# Side-chain swaps in a minibinder against ribosomal protein L7p serine acetyltransferase

The target is ribosomal protein L7p serine acetyltransferase from Bacilli.

Target sequence: MIFGYQVDKDIKLKILEEREAEQLFKLVDSNRKYLAEFLPFVEHTKRVEDSKHFIHSALQQFIDGNGFHCGVWSDKELIGVIGLHYLDLVNKRTSIGYYLAEDFQKKGIMTRCTKALIQYVYEEYDINRIEIQMSIKNKGSSEYIVELLS

Starting binder: EPIMILTFDIEFEDRSNAEVTLTSEGKTVTFVLRAGKLESHADIQRAIFGSAENRKKLRAAGFADEIDIVLKELANQ

Computed backbone of the complex, before any changes:
Amino acid sequence: MIFGYQVDKDIKLKILEEREAEQLFKLVDSNRKYLAEFLPFVEHTKRVEDSKHFIHSALQQFIDGNGFHCGVWSDKELIGVIGLHYLDLVNKRTSIGYYLAEDFQKKGIMTRCTKALIQYVYEEYDINRIEIQMSIKNKGSSEYIVELLS
Amino acid sequence: EPIMILTFDIEFEDRSNAEVTLTSEGKTVTFVLRAGKLESHADIQRAIFGSAENRKKLRAAGFADEIDIVLKELANQ
Repeated sequence: MIFGYQVDKDIKLKILEEREAEQLFKLVDSNRKYLAEFLPFVEHTKRVEDSKHFIHSALQQFIDGNGFHCGVWSDKELIGVIGLHYLDLVNKRTSIGYYLAEDFQKKGIMTRCTKALIQYVYEEYDINRIEIQMSIKNKGSSEYIVELLS
Repeated sequence: EPIMILTFDIEFEDRSNAEVTLTSEGKTVTFVLRAGKLESHADIQRAIFGSAENRKKLRAAGFADEIDIVLKELANQ
């Protein structure tokens, strides 16, 4: 259930709602330098209204049956986003994307969230083909592998 | 600093096996993995990059730089 799925005792996935636009903007804006290294959309997220537009588009995507995007919540704090960039029921394939606040990296959070989402799409939609893209850094910061989005 | 994109295309054959195609900078390589090892992105990375046999195949396909970077990330997890 994507309306309120408890991943573990600390982490919950819930479909993003338009009333959360300020929280989503603050997540992006507070992590702008970190996220911008890997995520082109960050440069275009300049105002709360840009985050509201994203949420509106994601809700329309869900209504149309073409995928969805969840907030990743640690208690009452929005710490990331995970979702399906598309859902192709004809060809039984999807693409998973996510991002997470810098302070919450290296805690296995997105590993557990991705596991839950993979199981969900396999069981609920009979998806048998999943695309995941990851950005990795080649130089200077070779210890940076960013959990990632397509 | 250049960013490299790793794309994992996972096609489940059944509940036991999946074919995973890895793409980076126009290079591709394919592995057959047990589906139980494909529950998360970290599991996929470990199954492919954590095996000496699989790393030999990766090097032959031109993925030497990717190996070094991913192994560092796995060691930090």

All structures and binding effects described here, however plausible, are computed predictions and not measurements.

## Round 1: D9S and E73R

Is the predicted effect of D9S with E73R on affinity positive, negative, or null?

Negative. On the binder's first strand, Ser9 loses the salt bridge Asp9 makes with target Arg129, though binder Glu11 picks one up. In the third helix, Arg73 gains contacts with target Ile136, Glu143, Tyr144 and Ile145, including a hydrogen bond to the Glu143 backbone. These changes leave the decline unexplained, and the starting binder remains the working design.

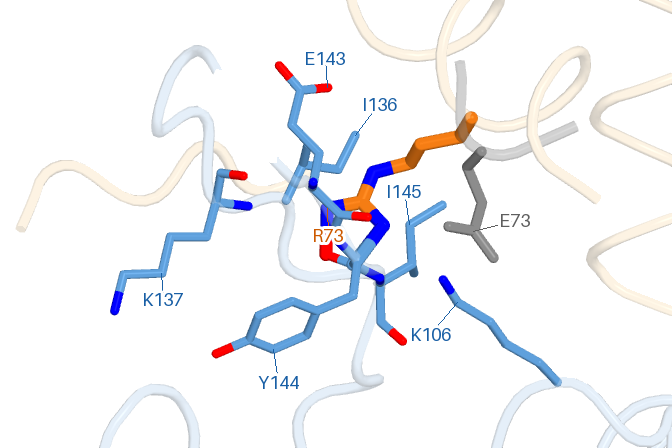
E73R near target Ile136, Glu143, Tyr144 and Ile145, with the old side chain gray, the new one orange and target residues blue. In every panel, a dashed line is a polar contact in that particular model; a bond that most other predictions lack is treated as absent in the text.

## Round 2: P2E and A60E

Does P2E with A60E weaken or strengthen the binder's modelled grip?

It strengthens it, and both swaps are kept. Pro2, in the opening loop, only grazes the target, whereas Glu2 forms a backbone hydrogen bond with target Asn138. Unlike proline, glutamate has a backbone NH and more freedom to turn, which may help extend the strand pairing. Position 60, in the second helix, makes no lasting contact either way, but the two effects cannot be separated.

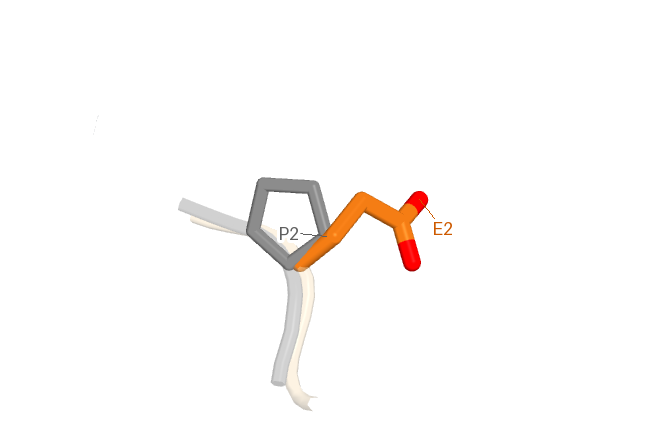
P2E, with no target residue near enough to draw.

## Round 3: I69T

Suppose someone swaps in I69T. Would that be an upgrade for predicted binding?

No, a downgrade, so Ile69 stays. From the third helix it rests against target Ile136 and Tyr144, while Thr69 merely brushes target Lys137 and the binder shifts. The smaller, more polar side chain probably covers this hydrophobic patch less well.

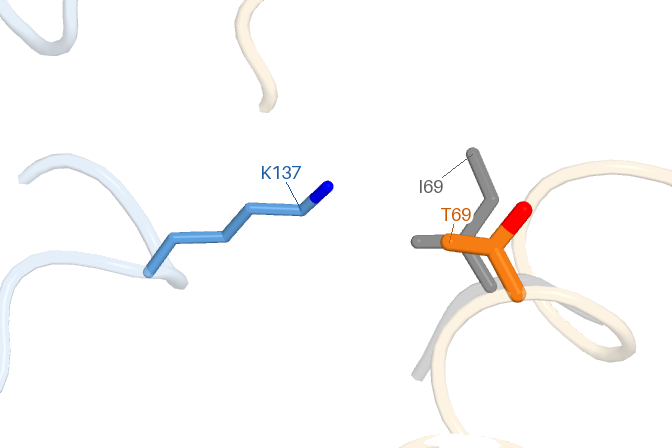
I69T near target Lys137, with the old binder overlaid on the new pose.

## Round 4: I3D and K37Q

Is binding expected to get worse or better with I3D and K37Q?

Much worse, most likely, and both are dropped. Ile3, on the first strand, lies against target Phe38 and Lys137, but the variant cannot be placed reliably on the target. Since the binder's loop residue Lys37 has no stable contact, the likelier cause is a charged aspartate beside the target's aromatic ring.

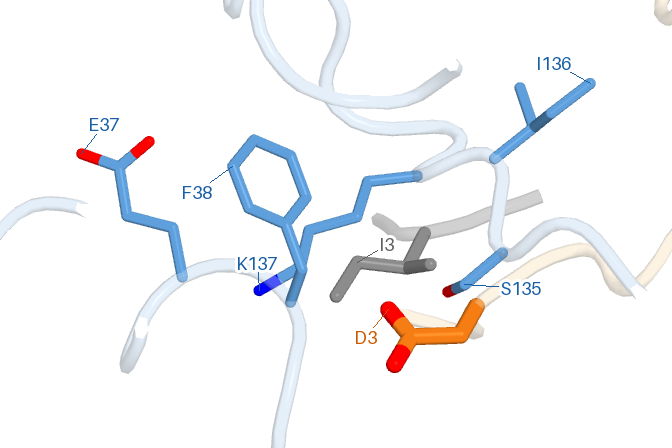
I3D with target Glu37, Phe38 and Ser135 through Lys137.

## Round 5: L6E and R15K

Which better describes the prediction for L6E with R15K: a stronger binder than the working design, or a weaker one?

A far weaker one, with no trustworthy bound arrangement, so neither is kept. In the working design, strand residue Leu6 pairs backbones with target Met134 and leans against it, while loop residue Arg15 touches target Tyr122. Burying glutamate beside methionine is plausibly costlier than exchanging one positive residue for another.

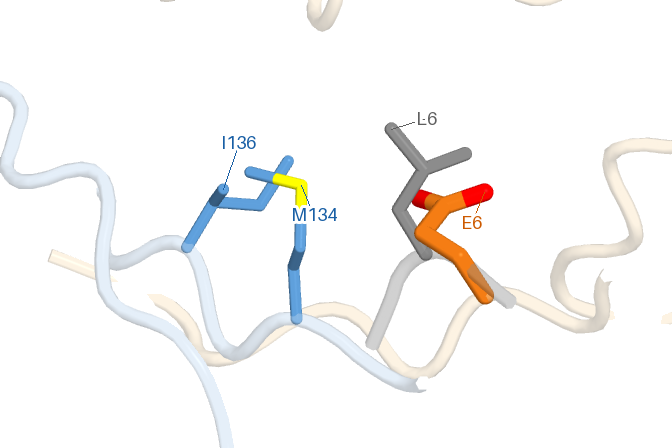
L6E near target Met134 and Ile136, with the variant overlaid on the earlier pose.

## Round 6: I5R and E11P

Up, down, or flat: where do I5R and E11P send computed binding?

Sharply down, and both strand swaps are discarded. Ile5 contacts target Gln133 and Leu149, whereas Arg5 meets target Pro40. Pro11 sits more closely against target Arg129 than Glu11 does. The binder shifts, losing contacts that include Glu2's backbone bond. Either the long charged side chain or proline's poor fit in a strand could be responsible.

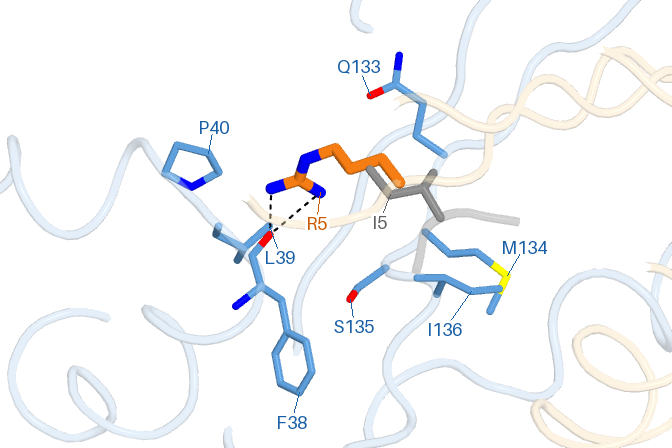
I5R with target Phe38, Pro40, Gln133 and their neighbours.

## Round 7: D9E and I10Y

Do D9E and I10Y have a positive, negative, or null effect on predicted affinity?

Negative, so the working design stands. The longer Glu9 forms its salt bridge with target Arg93 instead of Arg129. Next along the strand, Tyr10 keeps Ile10's backbone bond to target Ile130 and adds packing against Ile130 and Ile132. The contacts offer no clear explanation, a reminder that more contact need not mean a better fit.

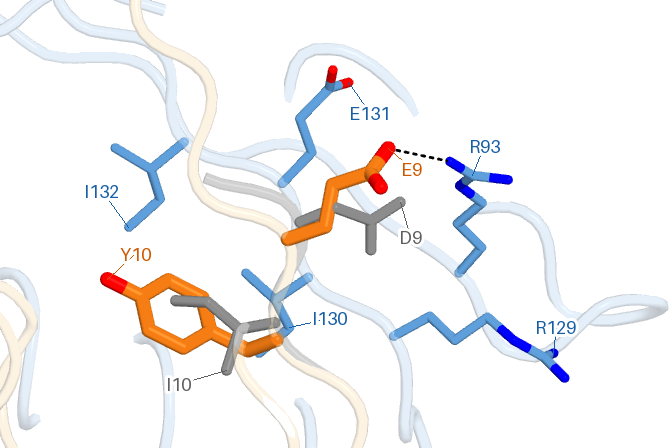
I10Y and D9E with target Arg93 and Arg129 through Ile132.

## Round 8: A52P and I69A

Would A52P with I69A weaken or strengthen the predicted grip?

It would weaken it, and neither is retained. Position 52, in the second helix, has no persistent target contact before or after. Ala69 scarcely reaches target Ile136 and Tyr144, which Ile69 covers. As with threonine, lost hydrophobic bulk is a reasonable explanation, although the proline may also affect the binder's fold.

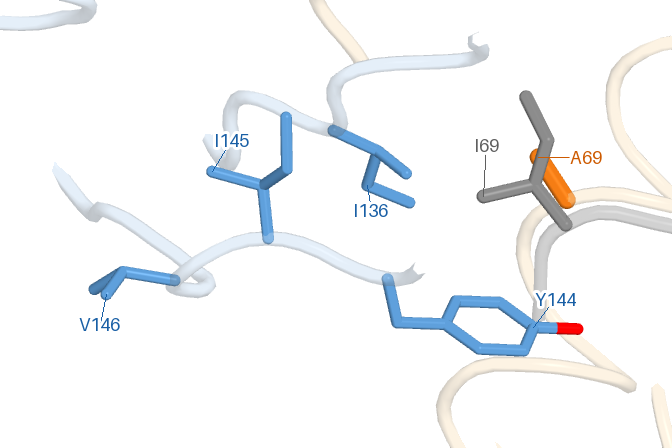
I69A with target Ile136, Tyr144, Ile145 and Val146.

## Round 9: F8K and E66Y

Suppose F8K and E66Y go in together. Is that an upgrade for modelled binding?

No, a large downgrade, and both are set aside. Mid-strand Phe8 pairs backbones with target Ile132 and touches Met134. Lys8 instead bonds to target Ile130 and Leu149, with the binder docked differently. Third-helix position 66 contacts target Ile136 as either residue. A charge at position 8 seems to disfavor the original strand alignment.

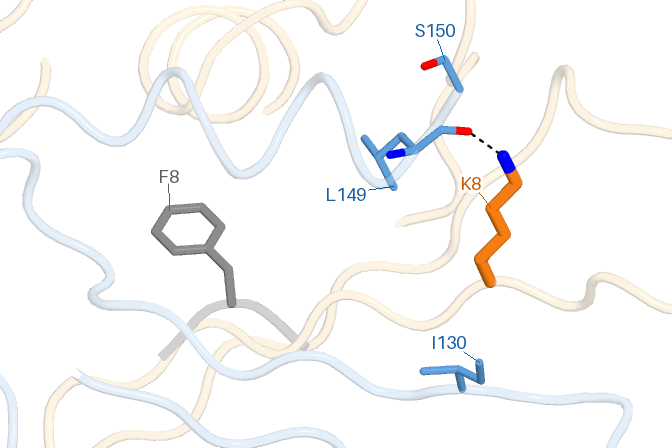
F8K with target Ile130, Leu149 and Ser150, with the old binder overlaid on the new pose.

## Round 10: F8I

Does predicted binding get worse or better with F8I alone?

Worse, most likely, so Phe8 stays. Ile8 preserves both the backbone bond to target Ile132 and the contact with Met134, but binder His41 loses its packing against target Ile132. Being hydrophobic is apparently not enough here, and the ring's size or shape may matter.

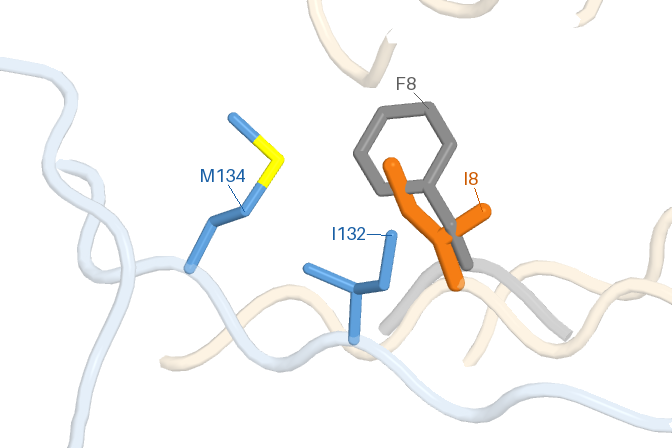
F8I with target Ile132 and Met134.

## Round 11: F8K and D9M

Is the variant with F8K and D9M expected to be a stronger binder than the working design, or a weaker one?

A much weaker one, and it is dropped. No dependable complex emerges once Phe8's ring beside target Met134 and Asp9's charge beside target Arg129 are both removed. This again suggests that lysine suits position 8 poorly, though Met9 may share the blame.

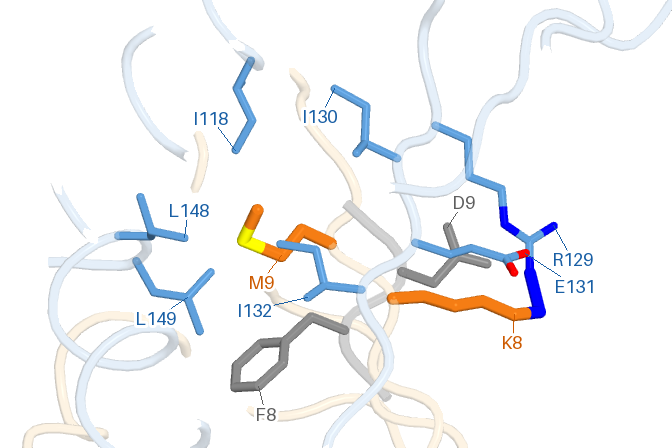
F8K and D9M with target Ile118, Arg129 through Ile132, Leu148 and Leu149.

## Round 12: I10K and L38I

Up, down, or flat: how do I10K and L38I affect predicted binding?

Far down, so neither carries forward. Ile10 pairs backbones with target Ile130, and the binder's loop residue Leu38 makes no steady contact. The variant's placement is too uncertain to read contacts from. A charge near the target's isoleucines looks more disruptive than the conservative loop swap.

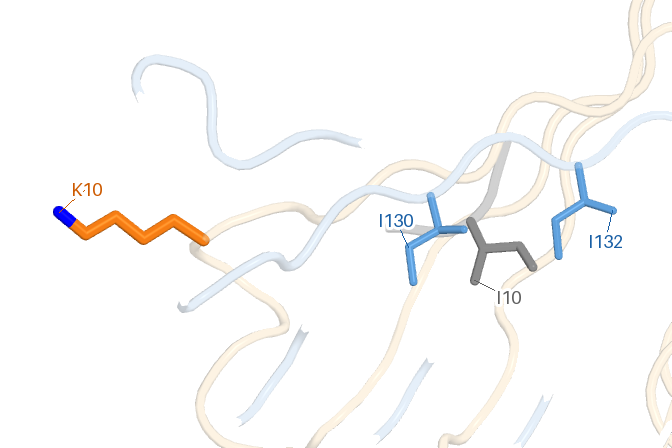
I10K near target Ile130 and Ile132, with the variant overlaid on the earlier pose.

## Round 13: F12M and E39A

Is the computed effect of F12M with E39A on affinity positive, negative, or null?

Negative, and both are discarded. Met12 keeps the strand's backbone bond to target Asn128 but trades Phe12's packing against target Ile118 for Tyr122 and Asn128. Loop residue Ala39 touches target Lys115 yet cannot form Glu39's salt bridge with it. Losing either the ring or the charge pair could account for the result.

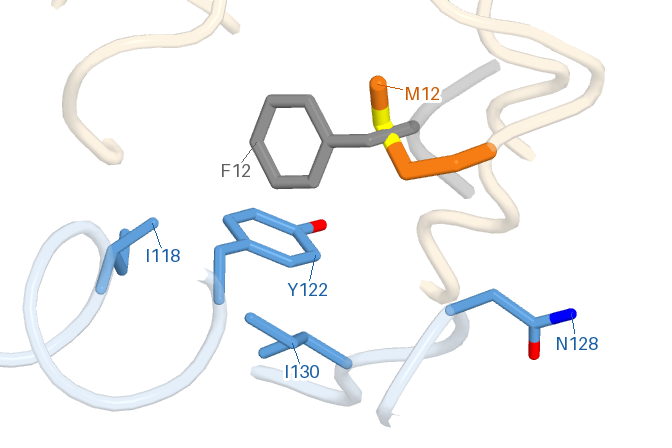
F12M with target Ile118, Tyr122, Asn128 and Ile130.

## Round 14: L6R and I69F

Do L6R and I69F weaken or strengthen the expected grip?

They weaken it greatly, leaving no convincing docked structure, and are dropped. The swaps replace Leu6, which lies against target Met134, and Ile69, which lies against target Ile136 and Tyr144. Both charges tried at position 6 accompany steep declines, suggesting a need for a nonpolar residue, although Phe69 might also crowd its site.

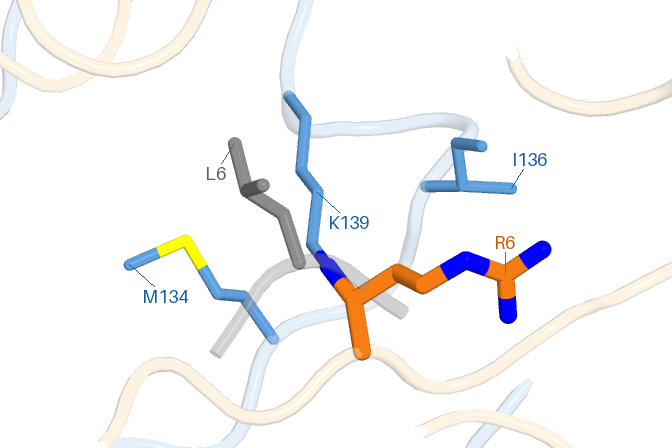
L6R with target Met134, Ile136 and Lys139.

## Round 15: H41L

Suppose someone swaps in H41L. Would predicted binding get an upgrade?

Yes, an upgrade, and Leu41 joins the working design. In the first helix, His41 touches target Ile132, Met134 and Leu148. Leu41 retains only Ile132, while binder Gln77 gains packing and a hydrogen bond with target Thr111. Leucine probably suits these greasy surroundings better than histidine, whose polar nitrogens are costly to bury without partners.

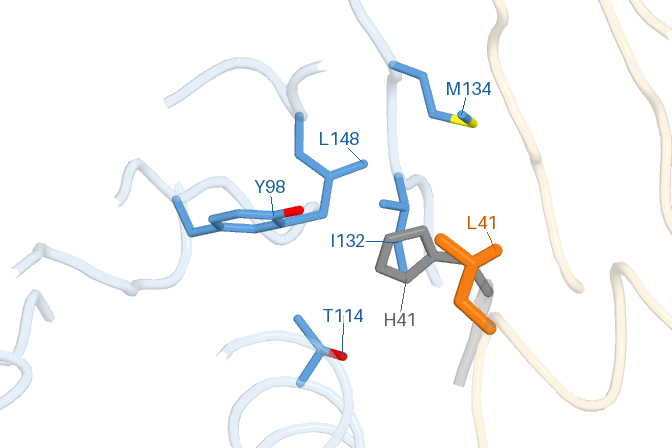
H41L with target Tyr98, Thr114, Ile132, Met134 and Leu148.

## Round 16: M4R and T7N

Does modelled binding get worse or better with M4R and T7N?

Better, most likely, and both strand swaps are kept. Arg4 preserves the backbone bond to target Ile136 but loses Met4's packing there. Asn7 maintains Thr7's hydrogen bond to target Gln133 and adds one to Glu131. An amide can both donate and accept hydrogen bonds, which may suit this polar pair, but neither swap is tested alone.

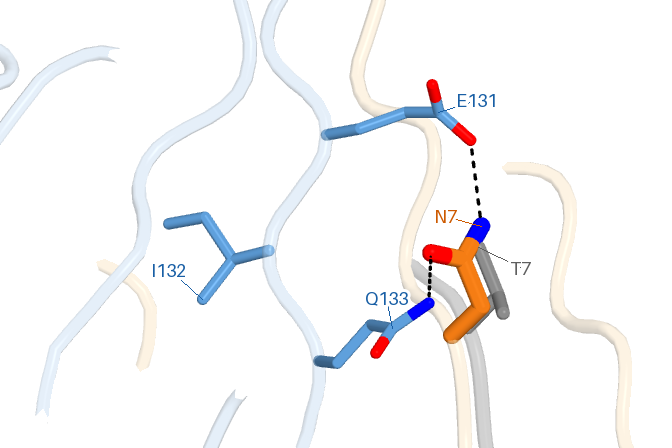
T7N with target Glu131, Ile132 and Gln133.

## Round 17: R15K and E73D

Up, down, or flat: what do R15K and E73D do to predicted binding?

Flat, so the working design is unchanged. Lys15 keeps the salt bridge that Arg15 now makes with target Glu123, while the shorter Asp73 only skims target Met134, which Glu73 rests against. This apparent tolerance of Lys15 points toward L6E as the main problem in round 5.

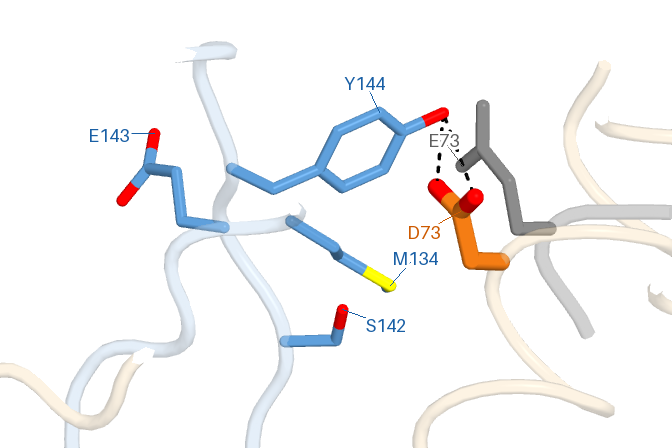
E73D with target Met134, Ser142, Glu143 and Tyr144.

## What does this target want from a binder?

The best design comes from round 16 and carries P2E, M4R, T7N, H41L and A60E. It is predicted to bind far better than the starting binder, with a confidently modelled interface.

Final binder: EEIRILNFDIEFEDRSNAEVTLTSEGKTVTFVLRAGKLESLADIQRAIFGSAENRKKLREAGFADEIDIVLKELANQ

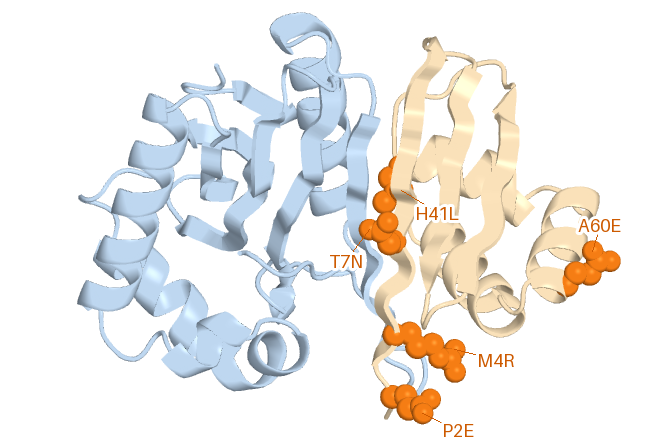
The final complex, with the target pale blue, the binder pale orange and side chains that differ from the start as orange spheres.

The predictions favor a binder strand whose positions 4, 6, 8, 10 and 12 pair backbones with target Ile136, Met134, Ile132, Ile130 and Asn128, respectively. Along it they favor hydrophobic Ile3, Ile5, Leu6 and Ile10, with aromatic Phe8 and Phe12. Polar residues fit where they have partners: binder Asn7 beside target Glu131 and Gln133, Asp9 beside target Arg93 and Arg129, and a positive residue at loop position 15 beside target Glu123. From the helices, binder Leu41 and Ile69 supply nonpolar cover for target Ile132 and Ile136.

The predictions disfavor charges at binder positions 3, 5, 6, 8 and 10, proline within the pairing strand, and smaller side chains at 8 or 69, while accommodating charge at 2 and 4. Only the preferences at 8, 41 and 69 rest on single swaps; the others are inferred from pairs and are less certain.